# A nanobody against CheW, substitution by substitution

The starting design was a 115-residue nanobody set against the purine-binding chemotaxis protein CheW from Geoalkalibacter, which it met with all three CDR loops and part of its framework. Every structure and binding change described here was computed, and none was measured.

Target sequence: MGQILIFGLAGELYGLEIRCVQEVVVASRLHPVPRAPAALLGAINFHGSVVPVLDLGAWLGFPGSARDPRVIVLADAQARLALAVDHIRRIVSPAADEIFSCADAEAAEYCIQAVFHWDGAVVNLLDVARLTASLESLAVG

Starting nanobody: EVQLVESGGGLVQAGESLRLSCAASGSTGSFDLMGWYRQPPGKQREGVAAIKNNGILGYAESVKGRFAISKANAKNTVYLQMNSLRPEDTAVYYCKVTIGGADYWGQGTQVTVSS

Computed backbone of the complex, before any changes:
């Protein structure tokens, strides 16, 4: 069982396994990306590489709200992608037996692979593979 | 104060079904998450199934396809339908609910599955 980075998204809490995170960085300057889907805010220069930045809330169909000045750069094994979110919170270590896998269509629509309880709140564990697949398969919405 | 009462446990043969219920009392609010946990003999308590207020369902891998969690909003009651029961499903089953930022546990109901 690994550590989970918790972040906010439209009043919900989401989690991302730390093994899927390369780095959390301040995104002070975004470069335009031609013909990108509307939810791609632009790109950052991350250690000499161009990494697109996705407005995760917009992609999942949530209304806009505050945006954390930092972005979550995913590990290369997952995708060349960074996620913009509402609030980056903290890292937690839930027990593996407190994580419940989700397989229904509604969970898939919101890229939720599992849920767990944490400190009186519900955390939605992000399905990174589903998220990246949906970006690769869609031309323009 | 919120109190949880589990019911529906019992002794059954392998392959049979049981339906557990968990009723929450003492709160006027909706739950945020309600889950079922179980503690097999001599082992640590483990998660079984959970349901969010918005209806999203989660399951432990060992029970997927056999167990189904559901809720009855009007009664603050959550159900666990357990089908195709196996001897390894033998455990005390506990309900846990999160309401208003606080966690509550039931006292448990015994499920025993004989071969």
């Amino acid at each position: 069982m690994g550590q989970i980075l918790i972040f906010g998204l439209a009043g919900e809490l989401y989690g991302l396994e730390i093994r899927c995170v390369q780095e959390v960085v301040v995104a002070s300057r975004l470069h335009p990306v031609p013909r990108a889907p509307a939810a791609l805010l632009g790109a950052i220069n991350f250690h000499g590489s161009v990494v697109p930045v996705l407005d995760l809330g917009a992609w999942l169909g949530f209304p806009g709200s505050a945006r954390d000045p930092r972005v979550i750069v995913l590990a290369d094994a997952q995708a060349r992608l960074a996620l913009a979110v509402d609030h980056i919170r903290r890292i937690v270590s839930p027990a593996a037996d407190e994580i419940f896998s989700c397989a229904d269509a509604e969970a898939a629509e919101y890229c939720i692979q599992a849920v767990f309880h944490w400190d009186g709140a519900v955390v939605n564990l992000l399905d990174v593979a589903r998220l990246t697949a949906s970006l690769e398969s869609l031309a323009v919405g | 104060e919120v109190q949880l009462v589990e019911s529906g446990g019992g002794l059954v043969q392998a392959g049979e079904s049981l339906r557990l219920s968990c009723a929450a009392s003492g709160s006027t609010g909706s739950f945020d998450l309600m889950g079922w946990y179980r503690q097999p003999p001599g082992k640590q308590r483990e998660g079984v199934a959970a349901i969010k207020n918005n209806g999203i369902l989660g399951y432990a891998e060992s029970v997927k396809g056999r167990f189904a969690i559901s809720k009855a909003n009007a009664k603050n009651t959550v159900y666990l339908q357990m089908n195709s029961l196996r001897p390894e499903d033998t455990a005390v089953y506990y309900c846990k609910v999160t309401i208003g930022g606080a966690d509550y546990w039931g006292q448990g109901t015994q499920v025993t599955v004989s071969s």

Residues are numbered sequentially along each chain, not by an antibody scheme. The binder's Tyr37 and Ala50 rested on target Phe100, while its Gly47, Leu57 and Tyr59 made backbone hydrogen bonds to target Asp97, Asp104 and Ser101, respectively. Binder Ile56 met a loop and helix nearby. Along the target's strands, binder Lys52 formed a salt bridge with Glu12, and binder Leu33, Lys96, Thr98 and Asp103 gathered around His117.

## CDR1, CDR3 and the target's strands

Relative to the starting design, the first incumbent, S30G with D103T weakened the predicted association. Binder Ser30 in CDR1 had no steady contact, but Asp103 in CDR3 had leaned on target His117 and hydrogen-bonded to it. The variant could not be placed confidently, and either losing that bond or loosening CDR1 with glycine might have been responsible.

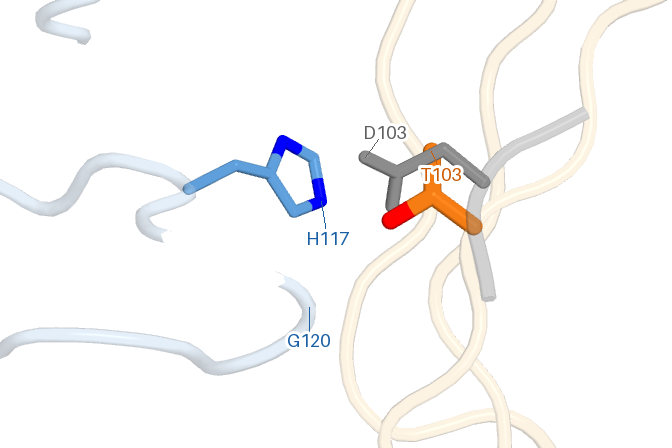
D103T beside target His117 and Gly120, with the old side chain gray, the new one orange and target residues blue. The close-ups each come from a single predicted structure, whose polar contacts are dashed; the discussion ignores those that don't recur across predictions.

The D32L, L33K and G101R substitutions reduced predicted affinity and left the pose uncertain. Binder Leu33 had nestled against target His117 and Val122, whereas Asp32 and Gly101 only grazed the surface. A charged lysine plausibly suited that partly hydrophobic patch poorly, though its effect was not isolated.

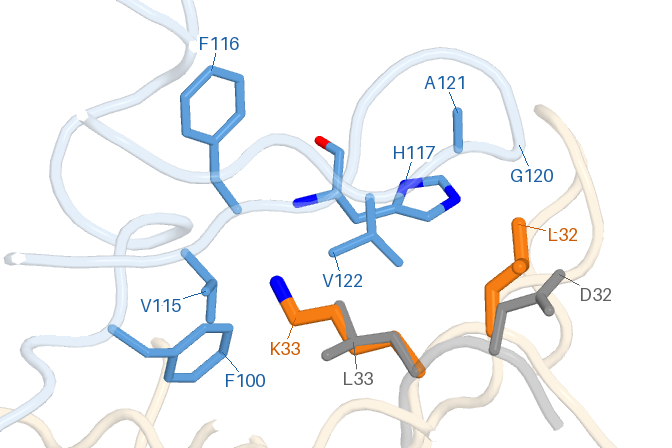
L33K and D32L laid onto the earlier design's pose, near target Phe100, His117 and Val122.

## CDR2 against the Phe100 loop

The G58L variant was a weaker predicted binder than the incumbent, with no reliable placement. Binder Gly58 had lightly brushed target Phe100, Ser101 and Cys102. Glycine has no side chain, so there may have been too little room for leucine beside this loop.

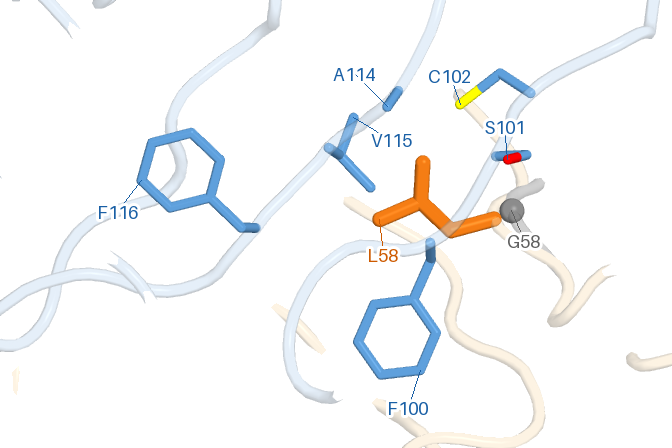
G58L laid onto the earlier design's pose, near target Phe100, Ser101 and Cys102.

## CDR3 around His117

T98W with G101E brought a gain in predicted complex formation, and this variant became the incumbent. Binder Trp98 kept threonine's hydrogen bond and packing with target His117 but gave up its contact with Gly120, which binder Glu101 only skimmed, as glycine had. Elsewhere, binder Tyr37 gained a hydrogen bond to target Glu98. A broad indole may have suited the histidine ring better, but the two substitutions were not tested apart.

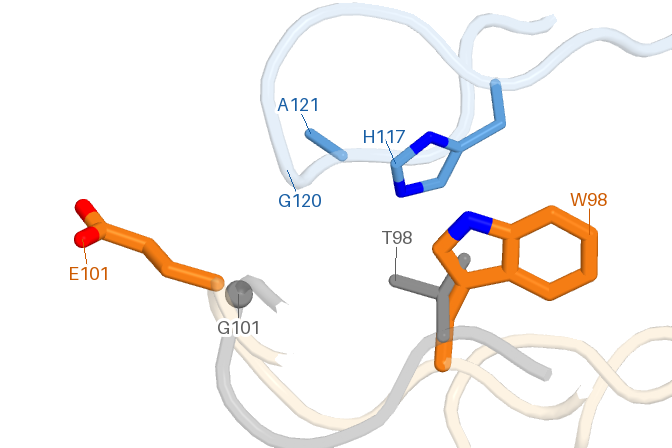
T98W and G101E beside target His117, Gly120 and Ala121.

## CDR2 between helix and strands

With I56M and G100T, the binder was predicted to hold the target less firmly, and its position became unclear. Binder Ile56 had fitted against target Cys102 and the helical Glu106 and Ala107, while Gly100 in CDR3 scarcely reached target Gly120. Flexible methionine may have fitted less snugly, or threonine may have strained CDR3.

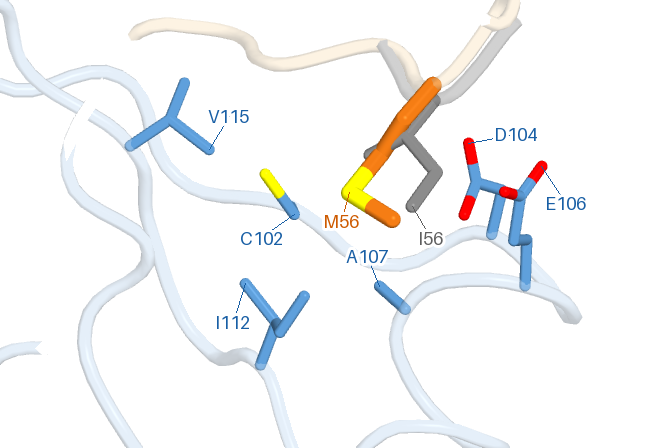
I56M among target Cys102, Glu106 and Ala107.

Upon K52R and Y59R, the modelled complex formed far less readily and had no dependable geometry. Binder Lys52 had lain against target Val122 and hydrogen-bonded to Asn124, while Tyr59 paired its backbone with that of target Ser101. Arginine preserved the charge at position 52 but perhaps not the fit, and the second arginine could also have contributed.

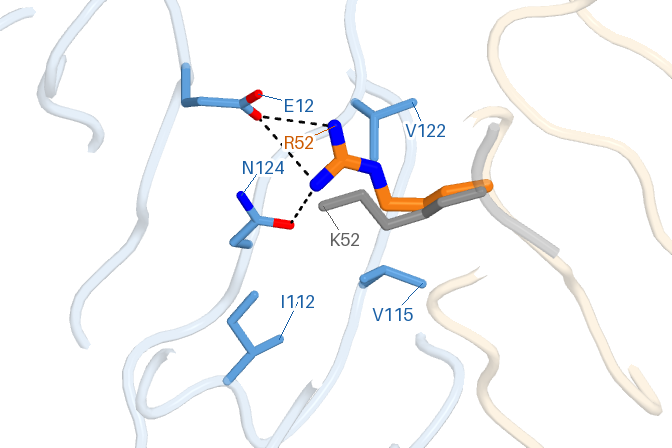
K52R near target Glu12, Val115, Val122 and Asn124.

Relative to the incumbent, I56K greatly weakened the predicted association. Isoleucine's contacts with target Cys102, Glu106 and Ala107 gave way to an unresolved pose. Despite the acidic target residues nearby, this spot apparently favored nonpolar packing over a positive charge.

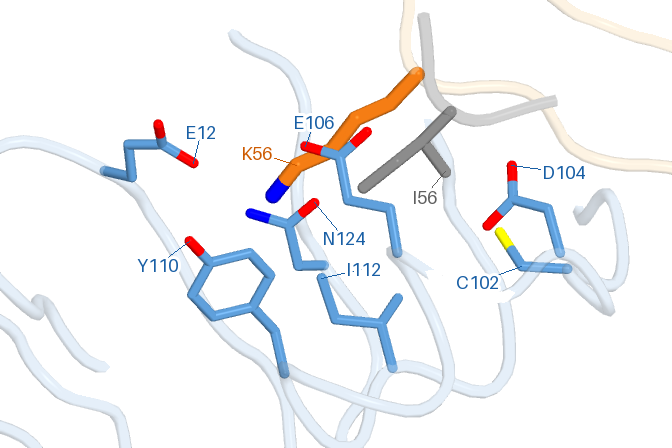
I56K near target Cys102, Asp104, Glu106 and Ile112.

## The His117 and Val122 patch

The D32F, L33W and G55H substitutions sharply reduced predicted affinity, and no convincing pose emerged. Binder Leu33 had rested on target Val122, with Asp32 just brushing that valine and Gly55 in CDR2 grazing target Asp104. The new rings may have crowded the interface, though none could be blamed individually.

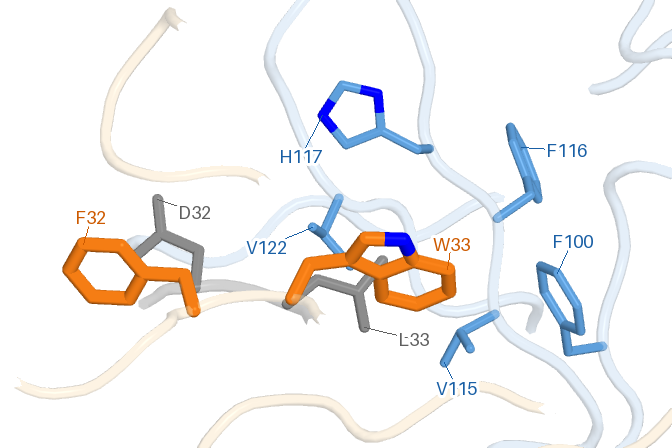
L33W and D32F beside target Phe100, His117 and Val122.

The variant carrying N54K and W98L was a much weaker predicted binder and could not be positioned reliably. Binder Asn54 in CDR2 had hardly met target Glu106, whereas Trp98 had packed against and hydrogen-bonded to target His117. Leucine offers neither a ring nor a side-chain hydrogen bond, a plausible cause, although the lysine may also have mattered.

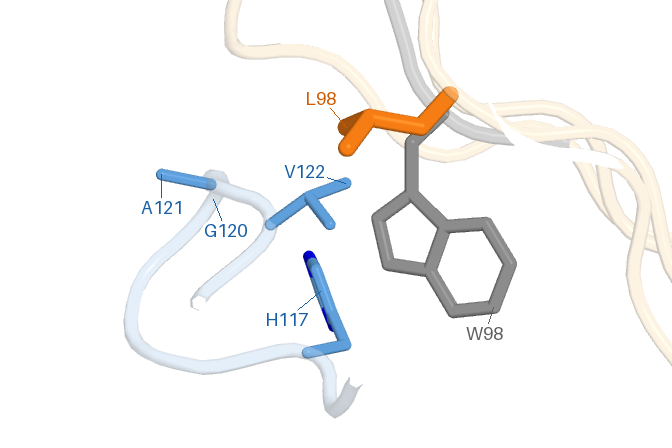
W98L beside target His117, Gly120, Ala121 and Val122.

## CDR2 along the target's loop and helix

I56L produced a loss in predicted complex formation. Like isoleucine, binder Leu56 contacted target Cys102 and Ala107, but it traded Glu106 for Ile112. The two side chains are hydrophobic isomers, so the position of the branch seemed to matter.

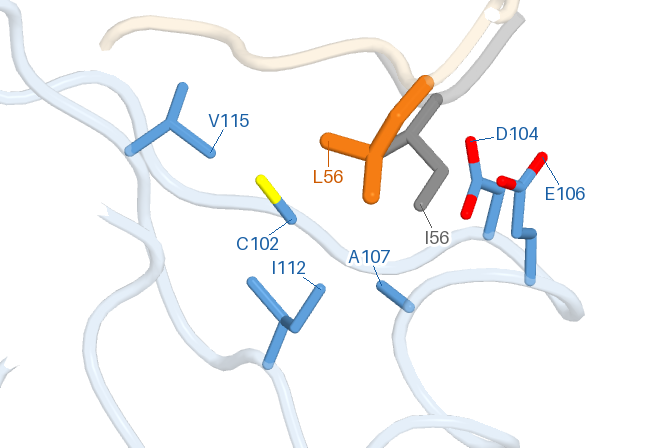
I56L among target Cys102, Glu106, Ala107 and Ile112.

With A50T and G58L, the binder was expected to hold the target far less firmly, and its placement was doubtful. Binder Ala50 had sat against target Phe100, with Gly58 skirting the same loop. G58L had already fared poorly alone, and enlarging both residues probably left too little space for the phenylalanine.

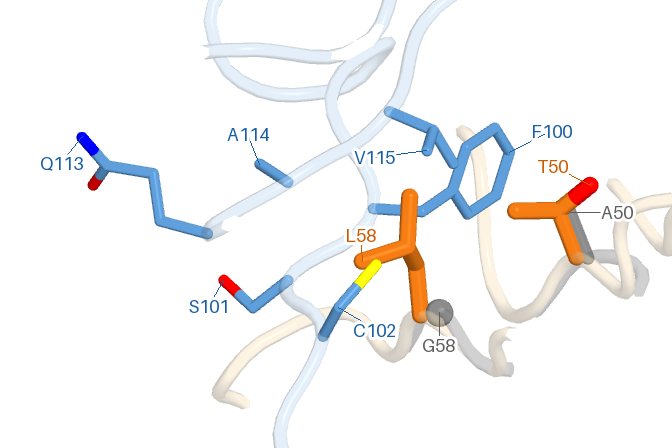
G58L and A50T laid onto the earlier design's pose, near target Phe100, Ser101 and Cys102.

Upon Y59L, the modelled complex formed about as readily, and the incumbent stayed. Binder Leu59 retained the backbone hydrogen bond with target Ser101, which needs no aromatic ring. The backbone bond from binder Leu57 to target Asp104 disappeared at no evident net cost.

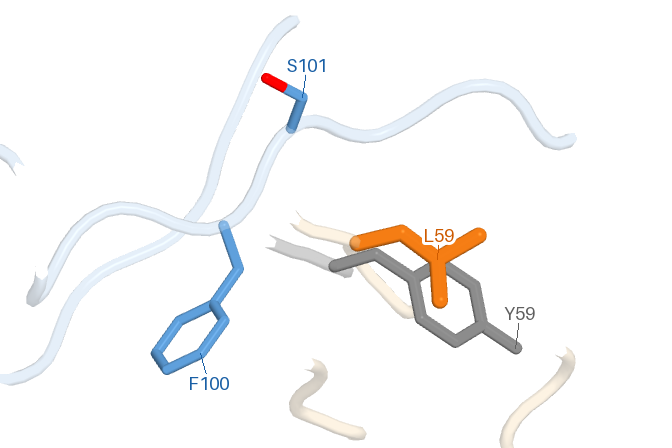
Y59L beside target Phe100 and Ser101.

Relative to the incumbent, L57A greatly strengthened the predicted association and was carried forward. Binder Leu57's backbone bond to target Asp104 gave way to glancing contact along Ser101 to Asp104. Elsewhere, binder Lys64 gained a hydrogen bond to target Ser101, and the Gly100 backbone gained one to target His117. However, binder Leu33 lost its packing with target Val122, and Glu101 approached the similarly charged target Asp119. The smaller side chain may have let the binder resettle, but these mixed changes did not clearly explain so large a gain.

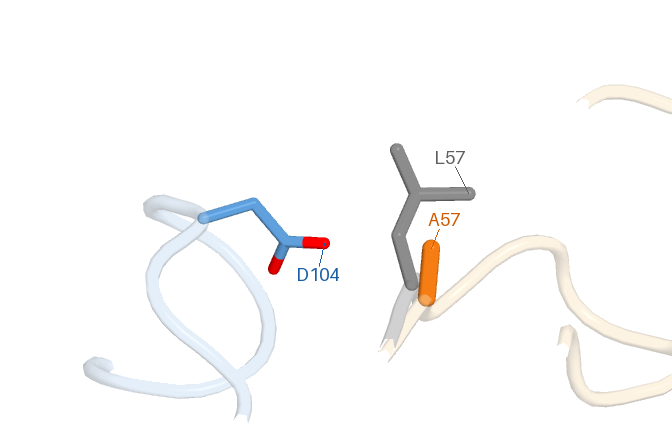
L57A beside target Asp104.

## The rim of the interface

The D32V, N54D and D103Y substitutions enhanced predicted affinity, giving a new incumbent. Where binder Asp32 had only skimmed target Gly120 and Val122, Val32 settled against Ala121, and binder Leu33 regained target Val122. Binder position 54 still just grazed target Glu106, and position 103, by now without a steady contact, gained none. Better nonpolar packing by CDR1 was a plausible explanation, though no variant isolated it.

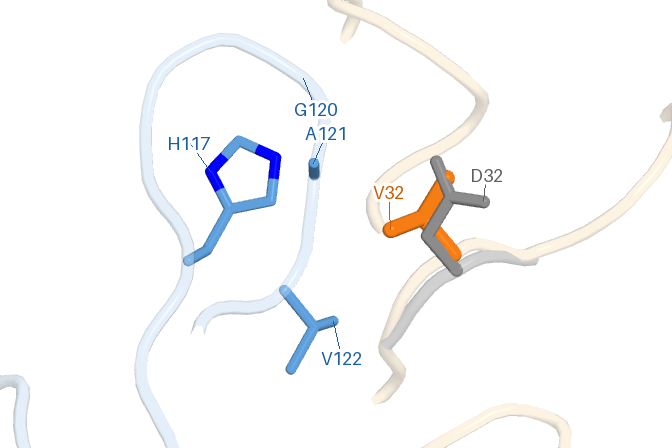
D32V near target His117, Gly120, Ala121 and Val122.

The variant with S30T and I99V was about equal to the incumbent in predicted binding and was not kept. Neither binder position, in CDR1 and CDR3 respectively, had a lasting target contact before or after this step.

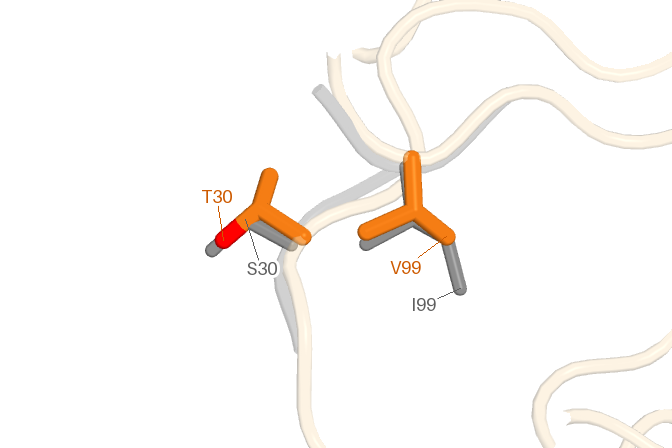
S30T and I99V, with no target residue close enough to be drawn.

## The whole interface

The best design combined D32V, N54D, L57A, T98W, G101E and D103Y. It was predicted to bind far better than the start, with a confidently modelled interface.

Final nanobody: EVQLVESGGGLVQAGESLRLSCAASGSTGSFVLMGWYRQPPGKQREGVAAIKNDGIAGYAESVKGRFAISKANAKNTVYLQMNSLRPEDTAVYYCKVWIGEAYYWGQGTQVTVSS

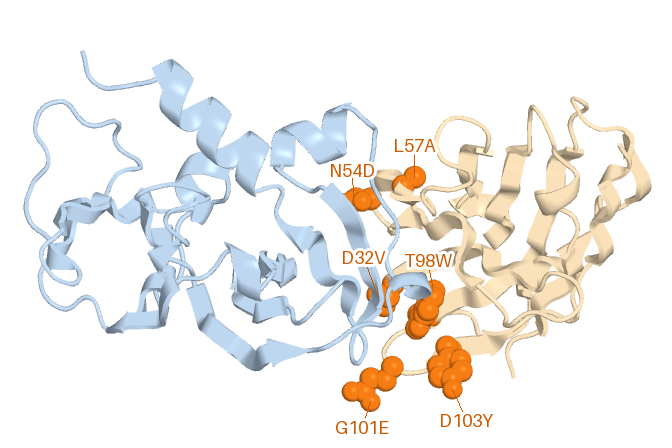
The final complex, with the target pale blue, the binder pale orange and side chains that differ from the start as orange spheres.

Along the target's Phe100 loop, the predictions favored small binder residues: Ala50, Ala57 and Gly58. Binder Tyr37 covered target Phe100 and hydrogen-bonded to Glu98, while framework Glu61 and Lys64 joined the backbone of position 59 in bonding to target Ser101. Position 59 accepted leucine as well as tyrosine. Against the target's helix, position 56 was more selective, preferring isoleucine to leucine and especially to lysine.

On the strands, the favored designs placed binder Lys52 against target Val115, Val122 and Asn124, aromatic Trp98 against target His117, and modestly sized hydrophobic Val32 and Leu33 against target Ala121 and Val122. These preferences were less certain because they came from combined substitutions. Overall, the predictions argued against bulk beside target Phe100, positive charge at binder positions 33 and 56, and large rings at 32 and 33.